# Mutating an antibody Fv against LSm6

The target is the U6 snRNA-associated Sm-like protein LSm6 from Saccharomycetales.

Target sequence: MDTEEQKKTTNSVANYLSGITSSPVIVKLNNGFEYHGILSSIDGFMNIVLEKCSEQVGSKVVKNYNELFLRGNNVMYISQA

Starting Fv, numbered sequentially along each chain: VH: QVQLVQSGAEVKKPGASVKVSCKASGYTFADYFINWVRQAPGQGLEWMGWIYPKLRNTDYAQKVQGRVTMTADTSTSTAYMDLRSLRSDDTAVYYCARELLLRPREGMDVWGQGTTVTVSS VL: DIVMTQTPLSLSVTPGQPASISCKSSQSLVNLTGYTLLYWYLQKPGQPPQLLIYEVSNRFSGVPDRFSGSGSGTDFTLKISRVEAEDVGIYYCMQDREVPQTFGQGTKVEIK

Folding the sequences together gives this model.
């Protein structure tokens, strides 16, 4: 039971993550910074690569990045925009 | 059919502003980045910036930073490039071009017809 | 800024003969996810640019198979196996690895 249910759950998470790649996303970090851009890559540790993204603090754009790596241990959440 | 149609030619004096429009049809406007690329007479292509209508974010080439504003109106499927404090070396044909950041990244697949902007005394 | 250097700047080609255009970048065009962001555009006389090749070697839809792209890292080549009259124009390589996106100077291809 647990092995098959875990595989099914893992496949569902992998399908969701694959389904949002190349999509506009918002990544919120634990320090309160937000990154709005196109999801290029995400792994099982929440390590994230964004393209064409803006760094925002309190809804103000602080800086733009053509490509940005975000360490998973700093990520609070990722959502579709 | 997918199409980008730009506003007509402009003649301006130094110090004036110009606003070029780029009206999209035949696709979901909000999903595509709009790049602006210009070409001075007899010269190559120079990227100026992009706007992403869905998020309304932009990025500009440093050379034009502070003088350019790119906007988009999703209700009319139209992108705009406003260039201020015009100088004679801003004389160029200005193109808009769409780009989808979907894998694989195909780049700028559809271009507008170009808008000639002439800046002269 | 990444400088894109094209050679030659001009080519005069007999119809049916091959053409080859070099594009060199001042920095690697490989991004963090392992893709090489190098593009080729053709600007025919009196027309806006049109996309030919994306990500080094992939032909855009509708582009004839006589066009091929190759290369890696910083050195890239566009080849036309048999030049036709409709291939006349200026060819540009372009990078999207970093802002500002930059084009090569262009290579003018003519029929002689």
């Amino acid at each position: 039971m647990d092995t098959e249910e875990q595989k099914k759950t893992t496949n569902s998470v992998a399908n969701y993550l694959s389904g949002i790649t190349s999509s506009p996303v918002i990544v919120k970090l634990n320090n309160g910074f937000e990154y709005h851009g196109i999801l290029s890559s995400i792994d099982g540790f929440m390590n994230i690569v964004l393209e064409k993204c803006s760094e925002q603090v309190g809804s103000k754009v602080v800086k733009n990045y053509n490509e940005l790596f975000l360490r998973g241990n700093n990520v609070m959440y990722i959502s579709q925009a | 059919q997918v199409q980008l149609v730009q506003s007509g030619a402009e003649v301006k004096k130094p110090g004036a502003s110009v606003k070029v429009s780029c009206k999209a049809s035949g696709y979901t406007f909000a999903d595509y980045f709009i790049n602006w690329v210009r070409q001075a007479p007899g010269q190559g292509l120079e990227w100026m910036g992009w706007i992403y209508p869905k998020l309304r974010n932009t990025d500009y080439a440093q050379k034009v930073q502070g003088r350019v504003t790119m906007t988009a109106d999703t209700s009319t499927s139209t992108a705009y490039m406003d260039l201020r404090s015009l100088r004679s070396d801003d004389t160029a044909v200005y193109y808009c071009a769409r780009e989808l950041l979907l894998r694989p990244r195909e780049g700028m697949d559809v271009w507008g017809q170009g808008t000639t902007v002439t800046v002269s005394s | 800024d990444i400088v894109m250097t094209q050679t030659p700047l001009s080519l005069s080609v007999t119809p049916g003969q091959p053409a080859s255009i070099s594009c060199k970048s001042s920095q690697s065009l490989v991004n963090l996810t392992g893709y090489t962001l190098l593009y080729w555009y053709l600007q025919k006389p009196g027309q806006p640019p049109q996309l030919l090749i994306y990500e080094v070697s992939n032909r855009f839809s509708g582009v004839p198979d006589r066009f091929s792209g190759s290369g890696s890292g910083t050195d890239f080549t566009l080849k036309i196996s048999r030049v036709e009259a409709e291939d006349v124009g200026i060819y540009y390589c372009m990078q999207d690895r970093e802002v500002p996106q930059t084009f090569g100077q262009g290579t003018k291809v003519e029929i002689k």

All structures here are model-generated, and the effects on binding are predicted from them rather than measured.

1. Light-chain L32I changes a CDR-L1 leucine that rests against target Glu67 and forms a backbone hydrogen bond with it. Predicted binding is about the same, and the starting design remains the running best. Isoleucine keeps these contacts and also reaches target Val49, which suggests that either aliphatic shape fits.

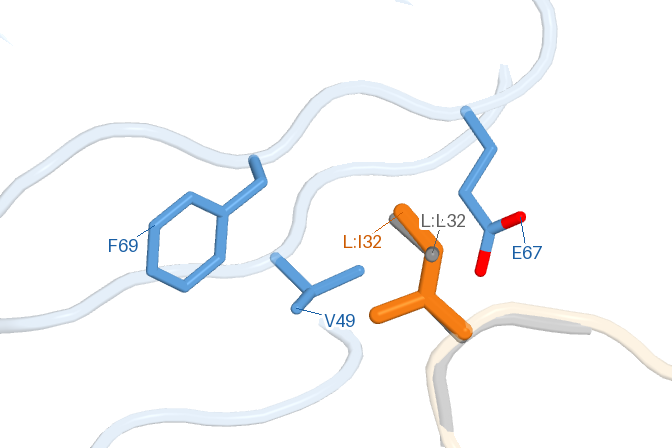
Light-chain L32I is shown with target Val49, Glu67 and Phe69, with the old side chain gray, the new one orange and target residues blue. The close-ups each come from a single predicted structure, whose polar contacts are dashed; only those that persist from model to model count as bonds in the text.

2. Heavy-chain R105Y replaces a CDR-H3 arginine that forms a salt bridge with target Glu51 while lying near the like charge of target Lys52. The mutation is predicted to destabilize the complex. The Fv docks differently, with the tyrosine hydrogen-bonded to target Asp43 and lying against Phe45. Losing the charge pair may remove an anchor for the original pose.

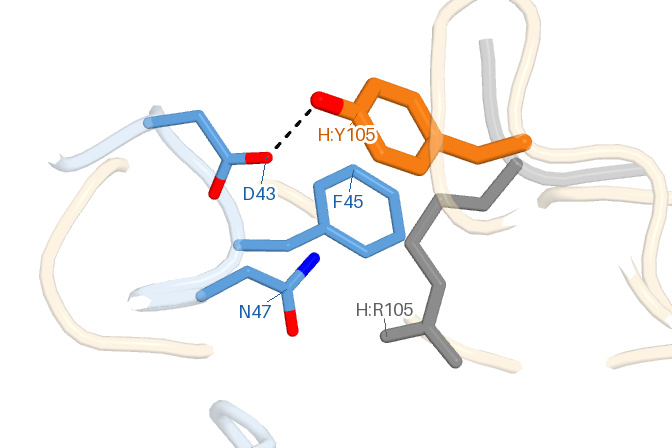
Heavy-chain R105Y is shown with target Asp43, Phe45 and Asn47, with the old binder overlaid on the variant's pose.

3. Heavy-chain R105K comes with light-chain D96S in CDR-L3. The old residues form salt bridges with target Glu51 and Lys52, respectively. Predicted affinity falls. Lysine still pairs with Glu51, whereas serine keeps a backbone hydrogen bond to target Asn66 but has no charge to offer Lys52. That loss is a plausible cause, although the mutations are not separated and heavy-chain contacts with target Pro24 and His36 also disappear.

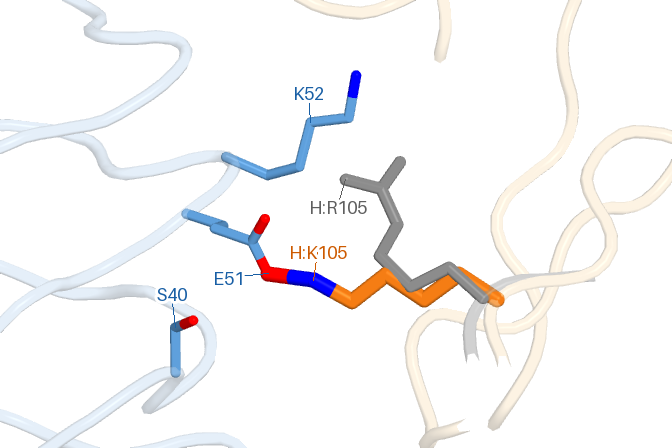
Heavy-chain R105K is shown with target Ser40, Glu51 and Lys52.

4. Heavy-chain T58L alters a CDR-H2 residue that makes a backbone hydrogen bond with target Asn64. Predicted affinity is essentially unchanged, so threonine stays. The bond survives, probably because it does not depend on the side chain. Neighboring heavy-chain Asn57 gains hydrogen bonds to the target backbone, without evident benefit.

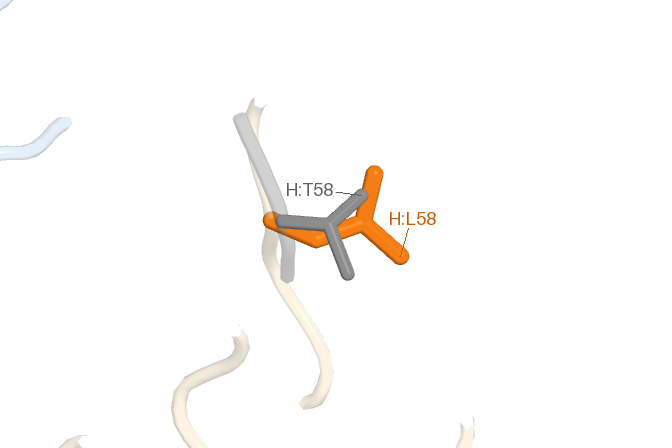
Heavy-chain T58L is shown, with no target residue near enough to draw.

5. This variant combines heavy-chain Y52P in CDR-H2 with heavy-chain L101N in CDR-H3. The tyrosine lies against target Pro24 and Ile38, and the leucine against Ile38 and Lys52. Predicted binding is weaker. The pose shifts, leaving the proline on target Ser54 and the asparagine on Pro24. Reduced hydrophobic cover over Ile38 may be responsible, and either mutation could contribute.

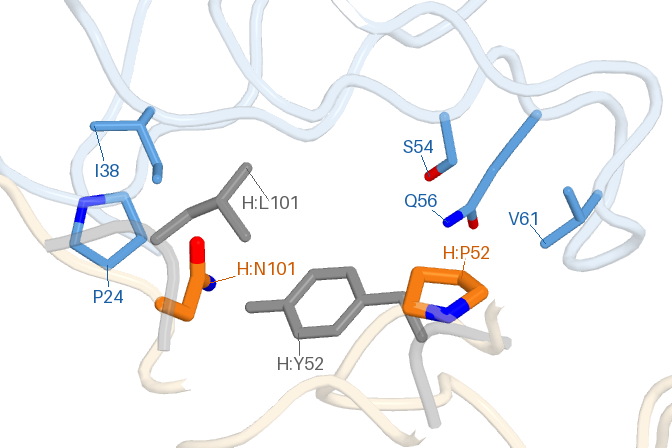
Heavy-chain Y52P and L101N are shown with target Pro24, Ile38, Ser54, Gln56 and Val61, with the old binder overlaid on the variant's pose.

6. Heavy-chain F33L changes a CDR-H1 ring that touches target Ile38 and Lys52, while heavy-chain R103Y changes a CDR-H3 residue with a backbone hydrogen bond to target Ser22. Together they are predicted to destabilize the complex. In a different pose, the leucine meets target Phe69 and Arg71, and the tyrosine meets Phe45. Either original residue may help hold the Fv in place.

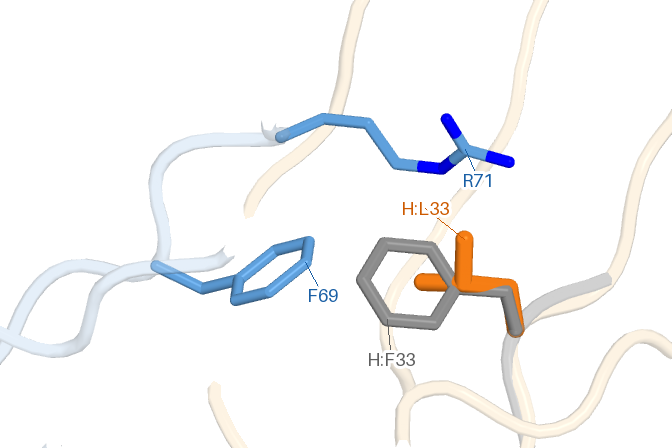
Heavy-chain F33L is shown with target Phe69 and Arg71, with the old binder overlaid on the variant's pose.

7. Heavy-chain R103Q, at the position bonded to target Ser22, is paired with light-chain E98S, at a CDR-L3 position that only grazes target Asn66. Predicted affinity falls. Glutamine loses the Ser22 bond, the new serine remains peripheral, and light-chain Asn31 switches from target Glu67 to Glu51. The lost bond points toward R103Q, but this variant does not isolate it.

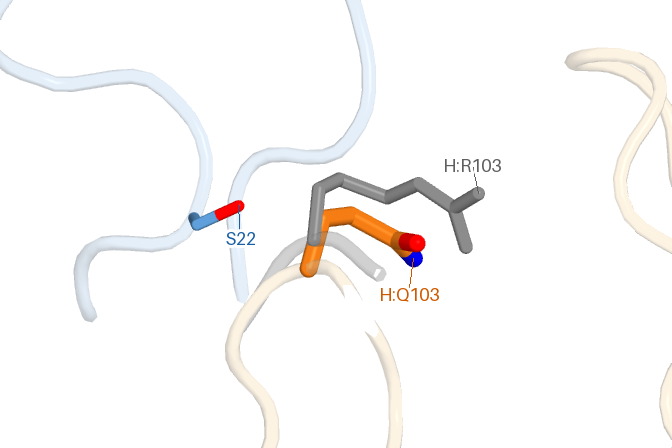
Heavy-chain R103Q is shown with target Ser22.

8. Heavy-chain R103T changes the partner of target Ser22 on its own. Predicted binding is much weaker. The pose shifts, threonine merely brushes target Phe45, and light-chain Asn31 leaves target Glu67. Although the Ser22 bond involves the backbone, every replacement tried loses it, so the arginine side chain probably helps position the loop.

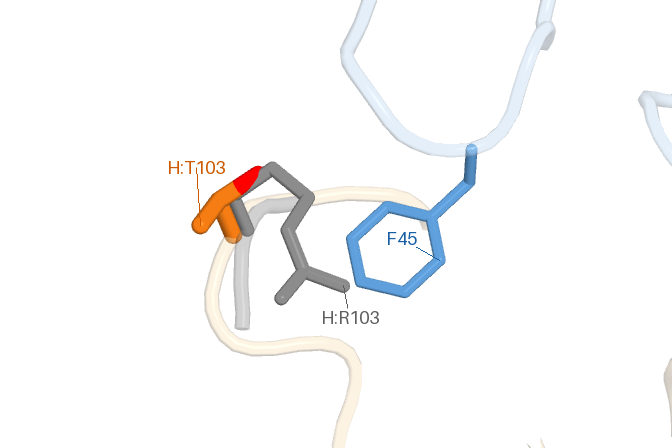
Heavy-chain R103T is shown with target Phe45, with the old binder overlaid on the variant's pose.

9. Heavy-chain K54S in CDR-H2 and light-chain V99N in CDR-L3 replace residues that touch target Pro24 and Asn66, respectively. Predicted binding holds about steady, and neither mutation is kept. Both new side chains make only glancing contact, suggesting that the original packing contributes little, unless opposing effects cancel.

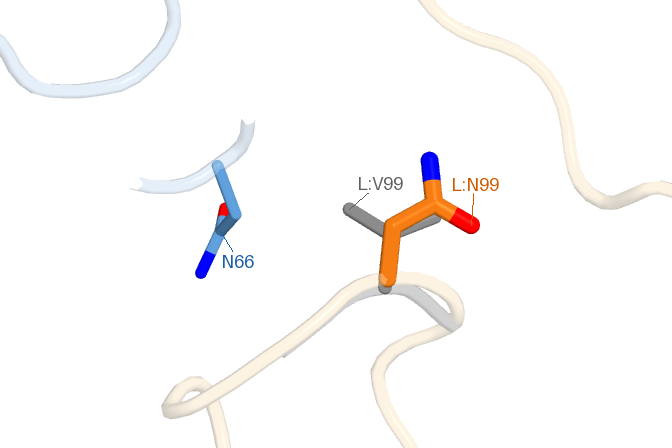
Light-chain V99N is shown with target Asn66.

10. Light-chain N31E puts an acid in place of a CDR-L1 amide that sits against target Glu67. Predicted affinity falls sharply. No reliable pose emerges, so the new contacts are unknown. Repulsion from target Glu67 and nearby Glu51 is plausible, as is a poor fit for the longer side chain.

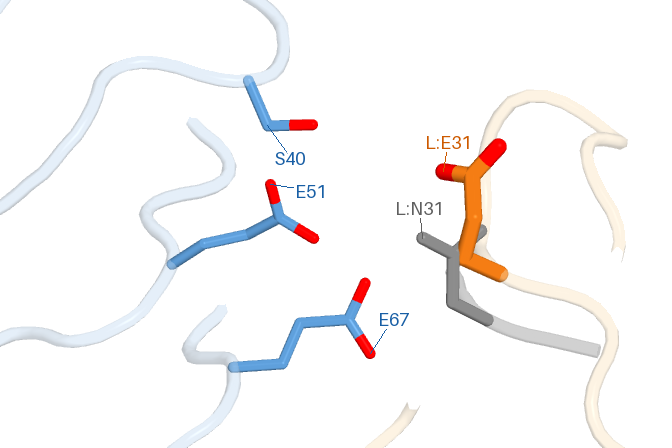
Light-chain N31E is shown with target Ser40, Glu51 and Glu67, with the variant overlaid on the earlier pose.

11. Light-chain N31Y places an aromatic ring at the same spot beside target Glu67. It is predicted to destabilize the complex greatly, and the pose is again uncertain. Because tyrosine is neutral, charge cannot explain both results. Limited room, or a need for asparagine's particular geometry, could.

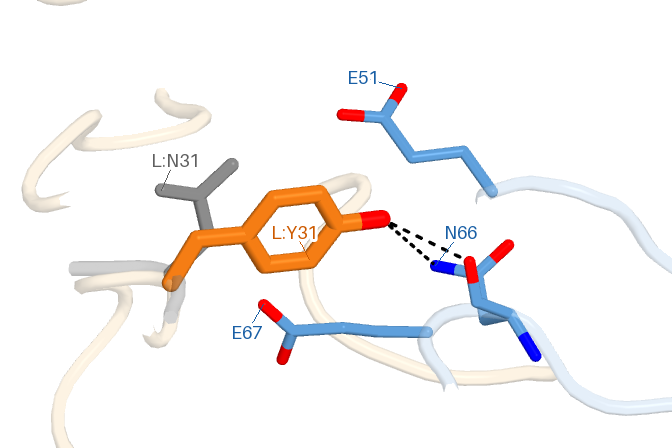
Light-chain N31Y is shown with target Glu51, Asn66 and Glu67.

12. Heavy-chain L100I and L102R both lie in CDR-H3, where Leu100 has no persistent target contact and Leu102 leans on target Ser22. Predicted binding is stronger, and this variant becomes the running best. Isoleucine still lacks a steady contact, arginine only skims target Ser22 and Ile38, and heavy-chain Tyr52 loses touch with target Pro24. These contacts do not explain the gain, and neither mutation can be credited alone.

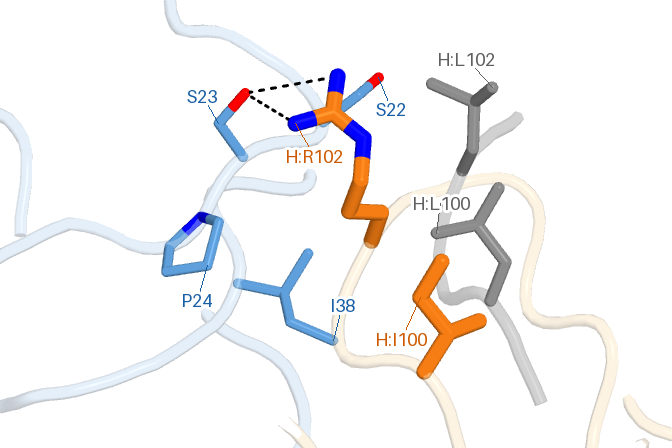
Heavy-chain L100I and L102R are shown with target Ser22, Ser23, Pro24 and Ile38.

13. Light-chain V99T swaps a methyl for a hydroxyl on the valine that contacts target Asn66. Predicted affinity rises, and the mutation joins the running best. Threonine hardly reaches Asn66, while heavy-chain Tyr52 regains target Pro24. Asparagine here brought no gain alongside heavy-chain K54S, so the benefit may come from adding polarity while keeping valine's branched shape.

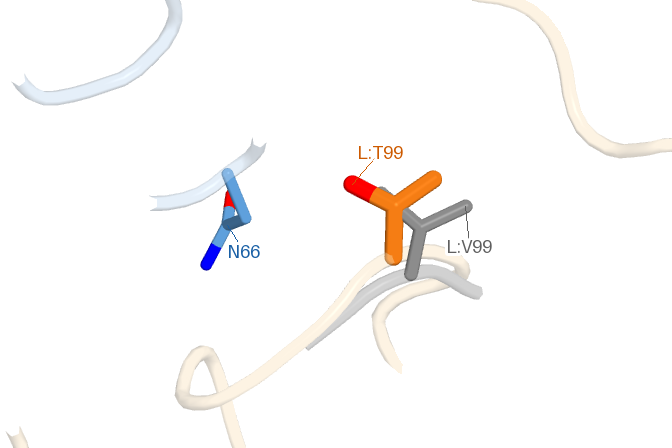
Light-chain V99T is shown with target Asn66.

14. Heavy-chain Y52W enlarges the ring that rests on target Pro24 and Ile38. It is predicted to stabilize the complex and is carried forward. Tryptophan spreads over target Pro24, His36, Gly37 and Ala81. Heavy-chain Lys54 now hydrogen-bonds to the Ala81 backbone and heavy-chain Asn57 to His36, although some packing on Ile38 and Pro24 is lost. The broader ring probably suits this strand surface, where glycine leaves room for a close approach.

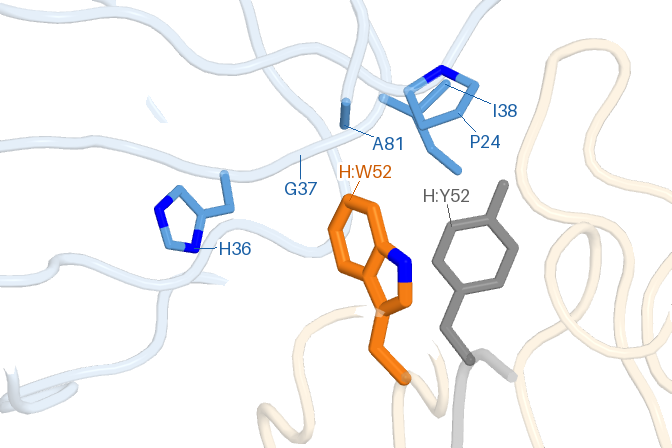
Heavy-chain Y52W is shown with target Pro24, His36, Gly37, Ile38 and Ala81.

15. Light-chain L32F and R97P change residues that both engage target Glu67, the leucine through packing and a backbone hydrogen bond, the CDR-L3 arginine through a salt bridge. The arginine also has a backbone hydrogen bond to target Asn66. Predicted binding is far weaker, and no dependable pose is found. Proline removes the charge and may distort the loop, while phenylalanine may crowd the site, but their effects cannot be separated.

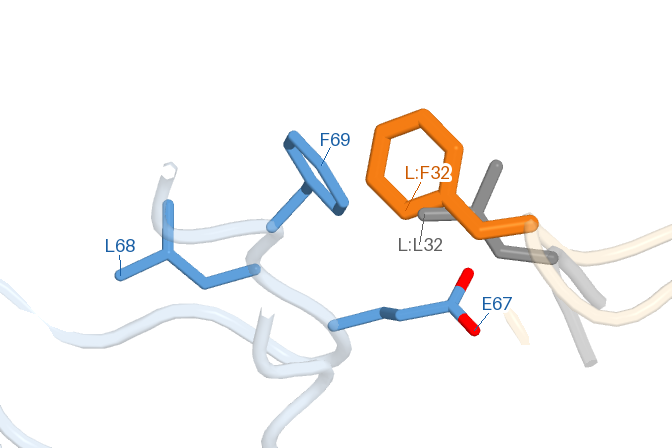
Light-chain L32F is shown with target Glu67, Leu68 and Phe69.

16. Light-chain T33S removes a methyl from a CDR-L1 threonine that hydrogen-bonds to target Ser40 and touches Val49. Predicted affinity falls, so threonine stays. Serine bonds to target Ser40 and Ser41 but loses Val49, suggesting that the small hydrophobic contact is worth more than the added hydrogen bond.

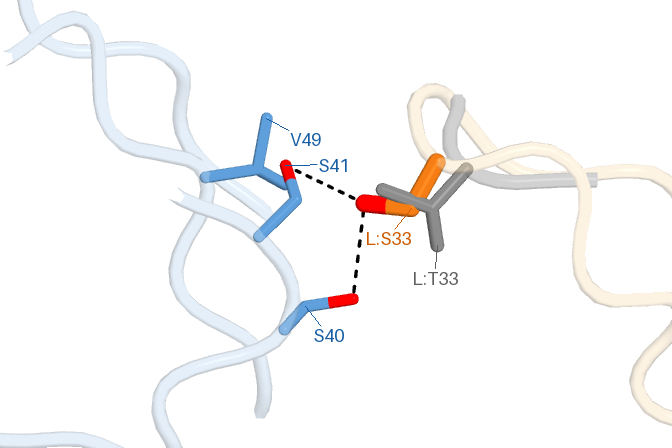
Light-chain T33S is shown with target Ser40, Ser41 and Val49.

The best design overall is variant 14, which carries heavy-chain Y52W, L100I and L102R with light-chain V99T. Its predicted binding is much stronger than that of the starting design, and its interface is modelled with confidence.

Final sequence: VH: QVQLVQSGAEVKKPGASVKVSCKASGYTFADYFINWVRQAPGQGLEWMGWIWPKLRNTDYAQKVQGRVTMTADTSTSTAYMDLRSLRSDDTAVYYCAREILRRPREGMDVWGQGTTVTVSS VL: DIVMTQTPLSLSVTPGQPASISCKSSQSLVNLTGYTLLYWYLQKPGQPPQLLIYEVSNRFSGVPDRFSGSGSGTDFTLKISRVEAEDVGIYYCMQDRETPQTFGQGTKVEIK

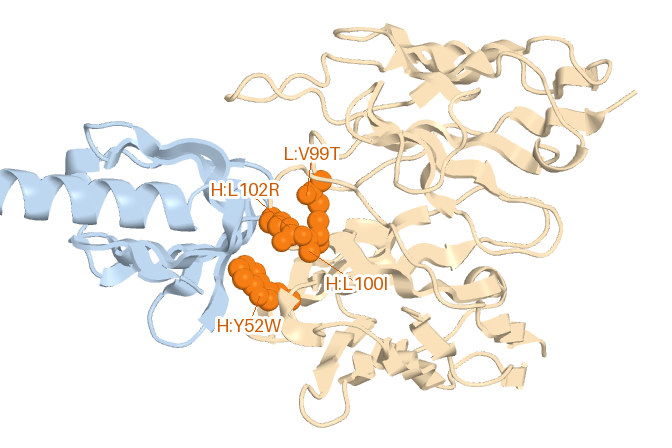
The final complex is shown with the target pale blue, the binder pale orange and the mutated side chains as orange spheres.

Against LSm6, the predictions favor a broad aromatic at heavy-chain position 52, covering target Pro24, His36 and Gly37. They favor keeping heavy-chain Arg103, which in the final model bonds to the backbone of target Ser22 and pairs with Glu51. Complementary charges also appear useful: heavy-chain Arg105 for target Glu51, light-chain Asp96 for target Lys52, and light-chain Arg97 for target Glu67. The support for Asp96 and Arg97 comes only from paired mutations, as does that for heavy-chain Phe33, Ile100, Leu101 and Arg102.

Elsewhere in the light chain, the predictions prefer a compact asparagine at 31, leucine or isoleucine at 32, and threonine at 33 and 99. They argue against acidic or bulky residues at light-chain position 31, against removing the partners of the target's charged side chains, and against trading the packing on target Val49 for another hydrogen bond.